Editing a minibinder against Xenopus ubiquitin carboxyl-terminal hydrolase 42-like

A tyrosine on one of the target's strands marks this site, with the start of the binder's first helix gathered around its ring. The target is ubiquitin carboxyl-terminal hydrolase 42-like from Xenopus laevis, possibly a single domain of it, and the binder is a helical protein of 72 residues. All structures and outcomes here come from computational prediction, and real binding may differ.

Target sequence: MFFCLAVTCLNCTEASDTYDQFMDIQLDIRMSNSINQALCQYVQPEQLGECSYRCSKCHQMVTALKTVTVHQPSNVLTLCLNRFDIFSNRKIKKSVAYPECLDLRCYTSEPNGTPILYNLYAVLVHAGTTCNSGHYFCYVKGPNGNWYKMNDNSVTSVDIKIVLKQEAYLLFYIRYVLFTLSFL

Starting binder: NSEEFKKLLIKMAKLRPEFYEAVQDGKSPEEVREELEKFLEENADSMSPAMREFLEEFMDDHISMLKEYQNQ

Modelled complex:
Amino acid sequence: MFFCLAVTCLNCTEASDTYDQFMDIQLDIRMSNSINQALCQYVQPEQLGECSYRCSKCHQMVTALKTVTVHQPSNVLTLCLNRFDIFSNRKIKKSVAYPECLDLRCYTSEPNGTPILYNLYAVLVHAGTTCNSGHYFCYVKGPNGNWYKMNDNSVTSVDIKIVLKQEAYLLFYIRYVLFTLSFL
Amino acid sequence: NSEEFKKLLIKMAKLRPEFYEAVQDGKSPEEVREELEKFLEENADSMSPAMREFLEEFMDDHISMLKEYQNQ
């Protein structure tokens, strides 16, 4: 997935764009109760320090805005909810809502285009109070469209309503639709 | 071993998008089956019988879908 980093001079409004590739989106959940809010925070313009940026057009130190947006969405979207504080070894256990269907359009470099729809197909959960201990299990959408919980030696069917209420650590979304209309 | 189990679960979650990428790359049903069988062998020691059964059903269903798609 490619991201656009834009730095905009507030004196002349000139923007400098760079494009970077990342595998996952790391979401800060401290101020958010849903992944939609956390994604909104992720793409918020951030002011750099006053007069901390040298503008190549103005030839002077200016105030600038930094913005990060999705530029080229991939078929796979992996969201990591940043729950672990390695320094304190503590875990953020708050509930963060996530939908079965996610529209990524408004978090992109072209926010006014058509919807970019992703479907949830897996959820990874960490159970425990600290970063260094605990237990992992997951929920996976099977080929028949049913959901399954995988926990150690157990694979059991579950209602999607249960899947959507987990304290998720990783969320896995897929956009791919070329031939799935007849098979999903 | 919790960390090894976490890694296995992440690899399992990636199988669906890897299947769709293989289809887009024009891989045959036989090539896709071989890759999935290799995954099962490489992770056999970390995998419960129930998880293996689930993944074998996953493989068979997706290979069947690929064959139907190619026969249109």
């Amino acid at each position: 997935m490619f991201f656009c980093l834009a730095v905009t001079c507030l004196n002349c409004t000139e923007a400098s764009d760079t494009y970077d590739q990342f595998m996952d989106i790391q979401l800060d959940i401290r101020m958010s109760n849903s992944i939609n809010q956390a994604l909104c925070q992720y793409v918020q313009p951030e002011q750099l320090g006053e007069c901390s940026y040298r503008c190549s057009k103005c030839h002077q130190m200016v105030t600038a805005l930094k913005t990060v947006t999705v530029h080229q969405p991939s078929n796979v979207l992996t969201l990591c909810l940043n729950r672990f504080d390695i320094f304190s070894n503590r875990k953020i256990k708050k509930s963060v809502a996530y939908p079965e269907c996610l529209d990524l359009r408004c978090y992109t470099s072209e926010p006014n285009g058509t919807p970019i729809l992703y479907n949830l197909y897996a959820v990874l959960v960490h159970a425990g109070t600290t970063c260094n201990s605990g237990h992992y299990f997951c929920y996976v959408k099977g080929p028949n469209g049913n959901w399954y919980k995988m926990n150690d030696n157990s694979v059991t069917s579950v209602d999607i309503k249960i899947v959507l209420k987990q304290e998720a650590y990783l969320l896995f979304y897929i956009r791919y639709v070329l031939f799935t209309l007849s098979f999903l | 071993n919790s960390e090894e189990f976490k890694k296995l679960l992440i690899k399992m979650a990636k199988l669906r998008p890897e299947f769709y990428e293989a289809v887009q790359d024009g891989k045959s049903p036989e090539e896709v089956r071989e890759e999935l069988e290799k995954f099962l062998e490489e992770n056999a020691d970390s995998m419960s019988p129930a998880m293996r059964e689930f993944l074998e059903e996953f493989m068979d269903d997706h290979i069947s879908m690929l064959k139907e798609y190619q026969n249109q």

That tyrosine is Y136. Binder helix 1 runs from it past the target's L124, C138 and Y121, while helix 3 covers the target's M150, V155 and P143. Each trial edits the working design, the best so far, and is compared with it. Edits stay only where noted.

Trial 1. S2->L with M12->Y, both in helix 1, gives a much poorer predicted binder. S2 had hydrogen-bonded to the target's G134 backbone, and M12 lay against its M150. The variant cannot be placed reliably, so there are no new contacts to explain the loss.

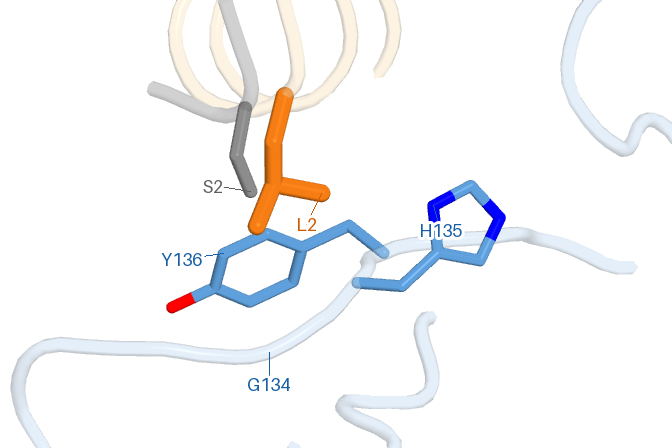
S2->L laid onto the earlier pose near G134, H135 and Y136, with the old side chain gray, the new one orange and target residues blue. In every panel, a dashed line is a polar contact in that particular model; the text goes by what most predictions agree on, which may be fewer bonds.

Trial 2. D61->E and E68->R in helix 3 leave predicted binding about level. The longer acid at 61 still rests on the target's P143. Position 68 makes no lasting contact with either charge, which may be why the reversal matters little.

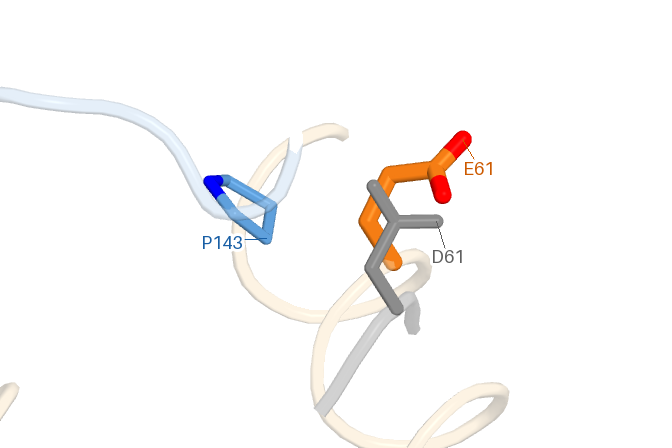
D61->E beside the target's P143.

Trial 3. With L9->N and F54->W, the design is a far poorer predicted binder. L9 sat among the target's L124, Y136, F137 and C138; asparagine loses the aromatic pair, and binder A13 loses its backbone hydrogen bond to target Y121. W54 keeps the old contacts and adds the target's V140. A polar amide in a hydrophobic patch is a plausible cause, though the larger ring may contribute.

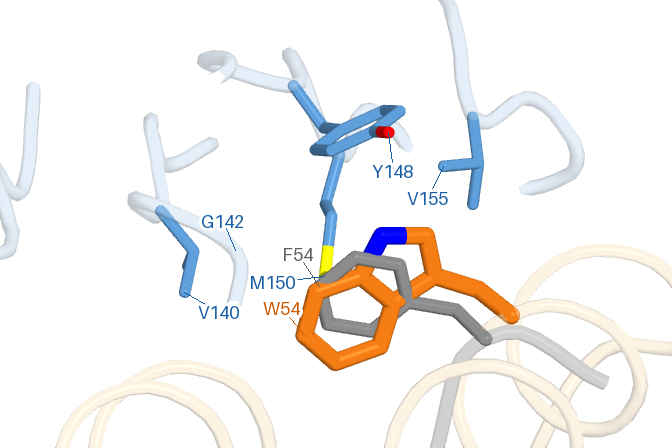
F54->W among the target's V140, Y148, M150 and V155.

Trial 4. K14->E plus D61->P makes a poorer predicted binder. K14 only grazed the target's T78, Y121 and F172, and glutamate finds no regular partner. P61 keeps just a faint contact with target P143 and, lacking a backbone NH, may disturb helix 3.

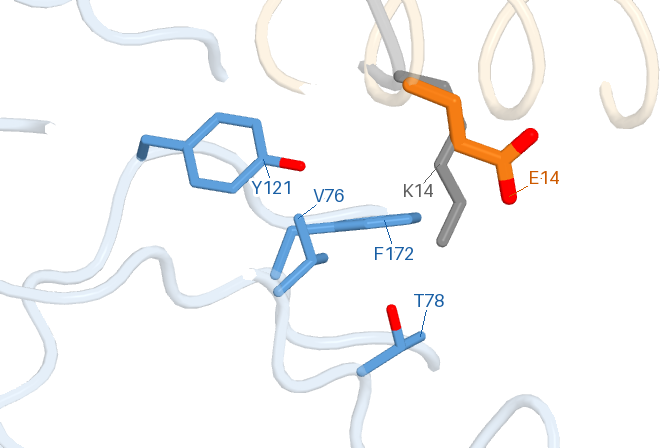
K14->E near the target's T78, Y121 and F172.

Trial 5. A much poorer predicted binder results from K6->T and E68->Y. K6 lay against the target's Y136, while E68 had no settled contact. Short, branched threonine may cover that ring less well, but without a reliable pose this is a guess.

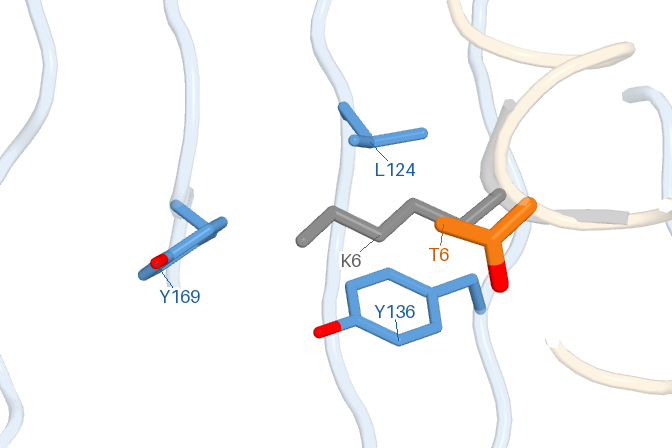
K6->T near the target's L124, Y136 and Y169.

Trial 6. F5->M and F58->Y yield a better predicted binder. M5 keeps the target's Y136 and leaves its D152. Y58 extends from target P143 to V140 and G142, and binder A50 gains a backbone hydrogen bond to target N153. Tyrosine may suit a loop edge with exposed backbone, though neither edit is tested alone. Both enter the working design.

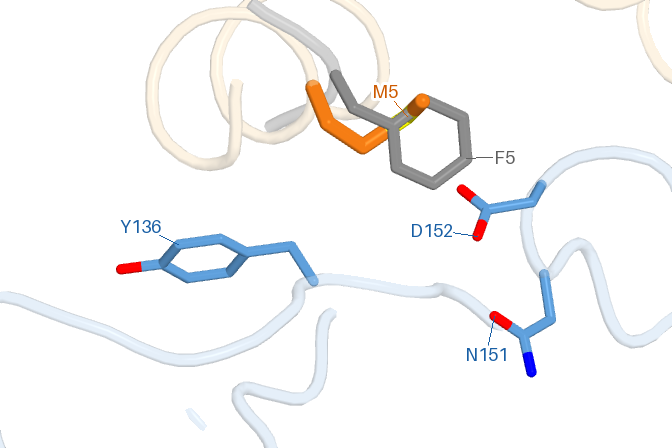
F5->M beside the target's Y136, N151 and D152.

Trial 7. R16->V with P17->I is a far poorer predicted binder. R16 had touched the target's Y121 and hydrogen-bonded to its K141 and G142 backbone; P17 rested on its V76 and Y121. Both replacements leave Y121 for I174. The pose moves and binder K6 and L9 lose target Y136, suggesting that this stretch helps position the whole helix.

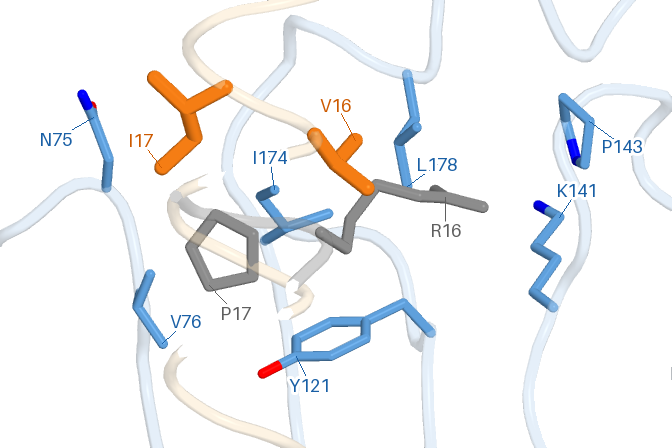
R16->V and P17->I near the target's N75, V76, Y121 and I174.

Trial 8. The pair L9->I and A50->L produces a much poorer predicted binder. I9 touches the same target residues as leucine, while L50 stays on target N153 without the backbone hydrogen bond. Branching near the backbone at 9 or bulk at 50 could spoil the fit; the contacts do not settle which.

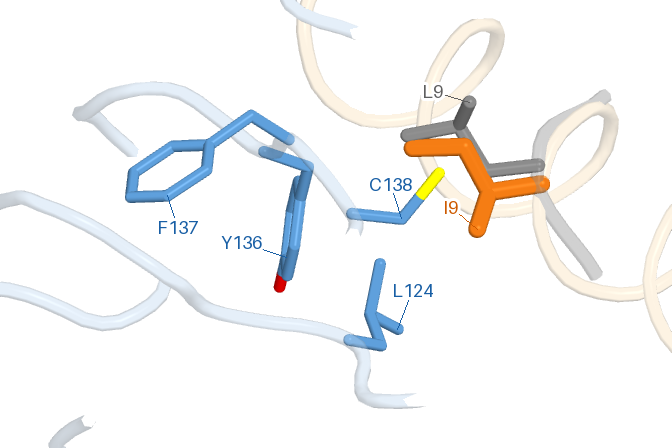
L9->I among the target's L124, Y136, F137 and C138.

Trial 9. I10->V and S48->V make the design a poorer predicted binder. The shorter V10 only brushes the target's L170, where isoleucine sat snugly. In the binder's loop, V48 has no hydroxyl and loses serine's hydrogen bond to the target's D152 backbone. Either loss could account for the result.

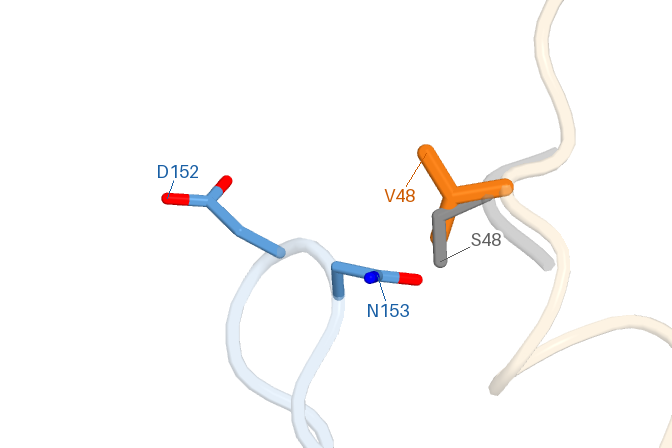
S48->V beside the target's D152 and N153.

Trial 10. S2->M with M12->L is neither a better nor a poorer predicted binder. M2 reaches beyond the target's Y136 to N132, S133 and G134, and L12 takes over the hydrophobic contact with its M150. Extra coverage at the helix tip apparently adds little.

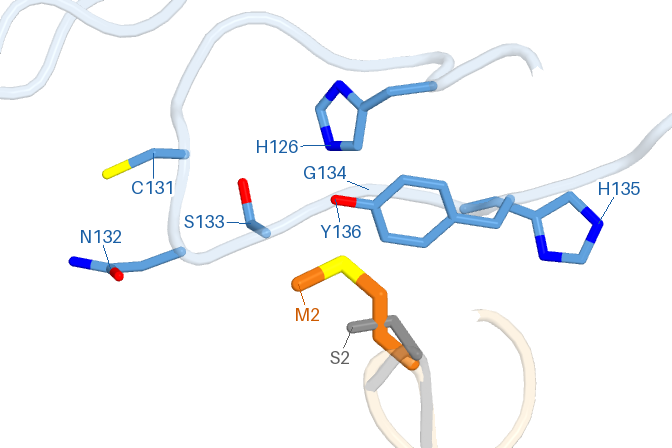
S2->M along the target's N132, S133, G134 and Y136.

Trial 11. K6->Y and L9->K give a far poorer predicted binder. Y6 adds the target's L124. K9 keeps leucine's neighbours and gains a hydrogen bond to the target's Y136 backbone and a salt bridge with its D152, but the backbone hydrogen bonds of binder A13 and A50 disappear. The new bonds may not repay burying a charge.

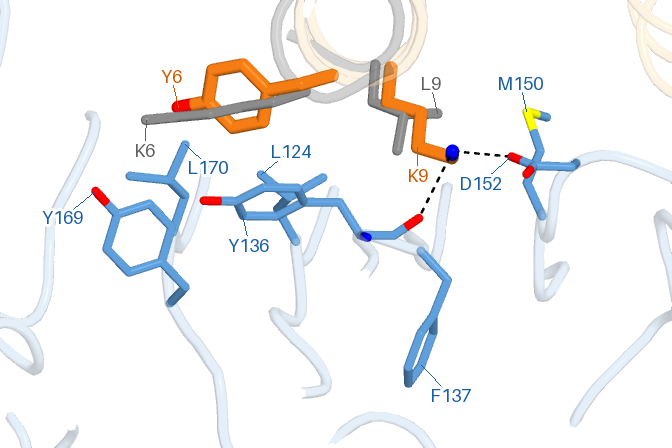
L9->K and K6->Y near the target's L124, Y136 and D152.

Trial 12. S2->Y together with M5->L makes a much poorer predicted binder. Y2 spreads across the target's L124, Y136 and Y169, while position 5 leaves Y136 for L124 and C138. That exchange suggests the helix tip sits differently, perhaps pushed by the new ring.

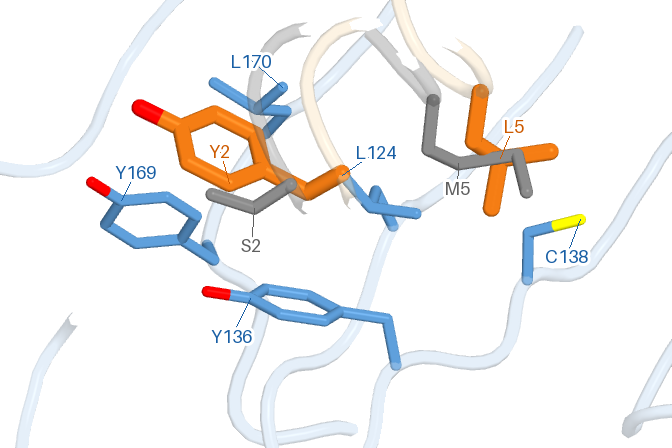
S2->Y and M5->L near the target's L124, Y136 and C138, with the old binder laid onto the new pose.

Trial 13. After S2->N and A50->S, predicted binding is essentially unchanged. N2 stays on the target's Y136 and hydrogen-bonds to its G134 backbone. S50 remains hydrogen-bonded to target N153, so a small polar residue seems to fit where alanine does.

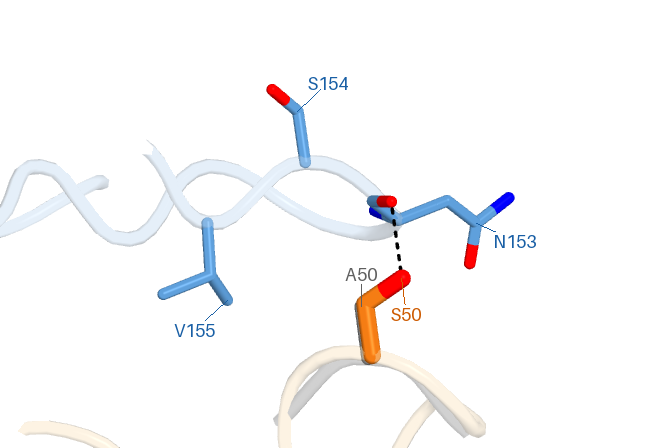
A50->S beside the target's N153, S154 and V155.

Trial 14. S2->M and R16->I give a comparable predicted binder. M2 again follows the target loop before Y136. I16 keeps the target's Y121 but gives up arginine's hydrogen bonds to K141 and G142. Those bonds look dispensable, so their loss alone is unlikely to explain trial 7.

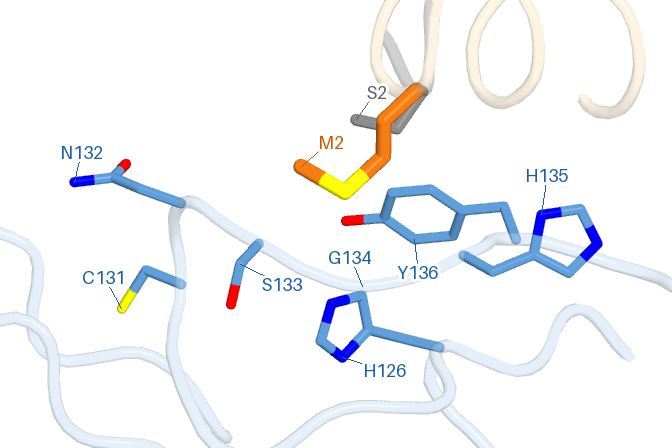
S2->M near the target's N132, S133, G134 and Y136.

Trial 15. R16->I with H62->L is a better predicted binder. I16 again lies on the target's Y121, while L62 only skims its P143 and L181, where histidine rested on P143. The pose adjusts: binder I10 gains target L124, and binder K14 meets target F172 and forms a salt bridge with target D24. Trial 14 hints that L62 matters, perhaps indirectly, as its own contacts explain little. The working design takes both edits.

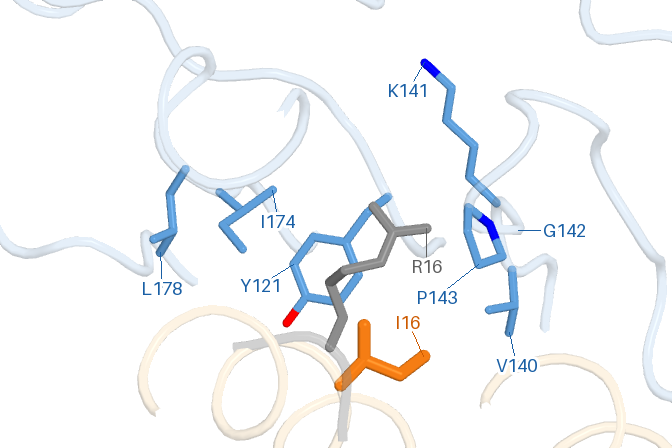
R16->I near the target's Y121, K141, G142 and I174.

Trial 16. F54->Y and L66->I in helix 3 make no real difference to predicted binding. Y54 keeps the ring's contacts with the target's V140, Y148, M150 and V155, so there seems to be room for a hydroxyl. I66 has a looser hold on target L181, at little apparent cost.

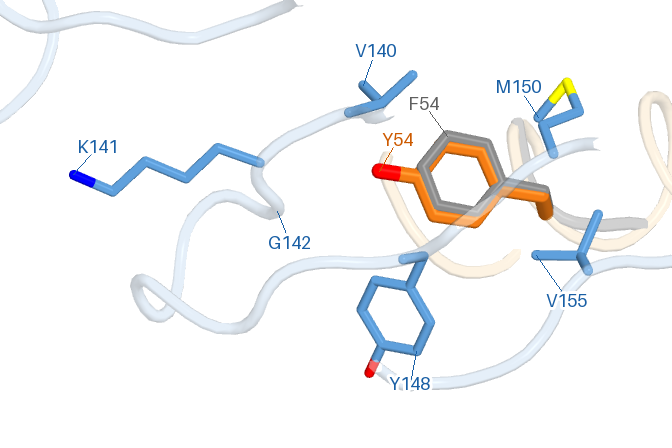
F54->Y among the target's V140, Y148, M150 and V155.

Trial 17. L9->V plus F54->V leaves a far poorer predicted binder. V9 loses the target's Y136 and F137, and V54 its V140 and Y148. The pose changes and binder K14 loses its salt bridge. Valine is hydrophobic, but probably too short at one or both positions.

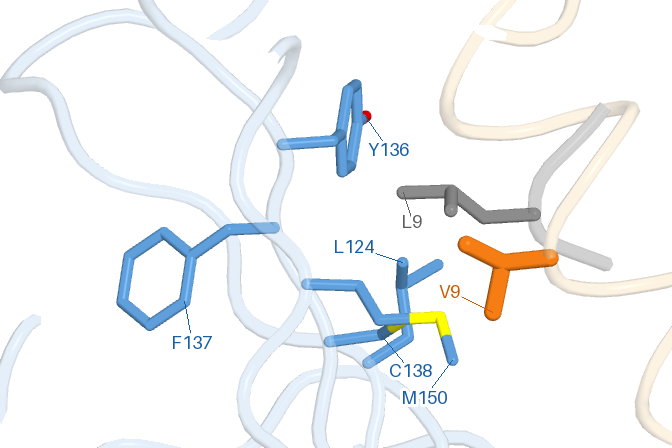
L9->V among the target's L124, Y136, F137 and C138.

Trial 18. L9->P and K14->I result in a much poorer predicted binder. P9 touches only the target's C138 and M150 and may kink helix 1. I14 cannot form the salt bridge with target D24, and it also loses F172.

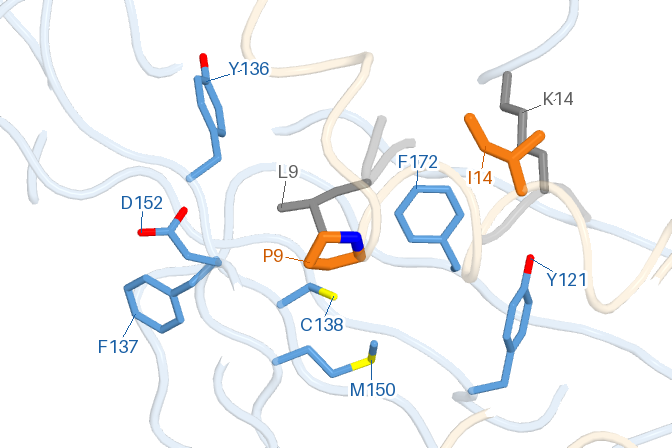
L9->P and K14->I near the target's Y136, C138, M150 and F172.

The best design is that of trial 15, carrying F5->M, R16->I, F58->Y and H62->L. It is a much better predicted binder than the start, with a confidently modelled interface.

Final binder: NSEEMKKLLIKMAKLIPEFYEAVQDGKSPEEVREELEKFLEENADSMSPAMREFLEEYMDDLISMLKEYQNQ

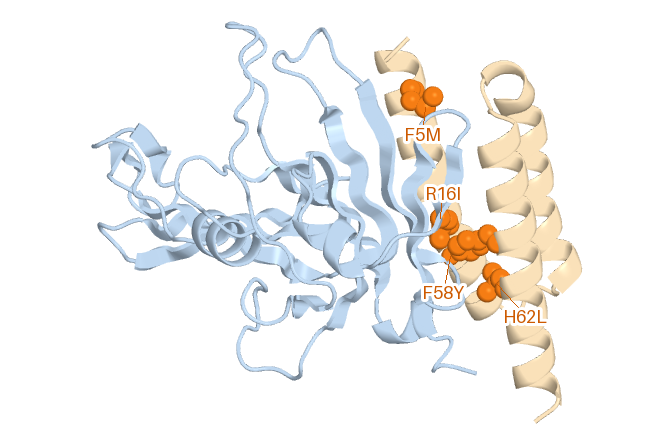
The whole final complex, with the target pale blue, the binder pale orange and side chains that differ from the start as orange spheres.

The predictions favor hydrophobic side chains of the right shape on this target's strands. In binder helix 1, that means leucine at 9 among target L124, Y136, F137 and C138; every variant replacing it fares far worse, though each carries a second edit. They also favor M5 and K6 on target Y136, I10 on target L170, I16 and P17 on target Y121, and K14 paired with target D24.

Elsewhere in the binder, they favor phenylalanine or tyrosine at 54 over target Y148 and M150, and the combinations that bring in Y58 and L62 near target P143. Small residues suit the target's D152–N153 loop: serine at 48, and alanine or serine at 50. The predictions argue against polar, charged or beta-branched residues at 9, new prolines within the helices, valine at 54 and bulk at 50, and they do not reward extra contacts alone.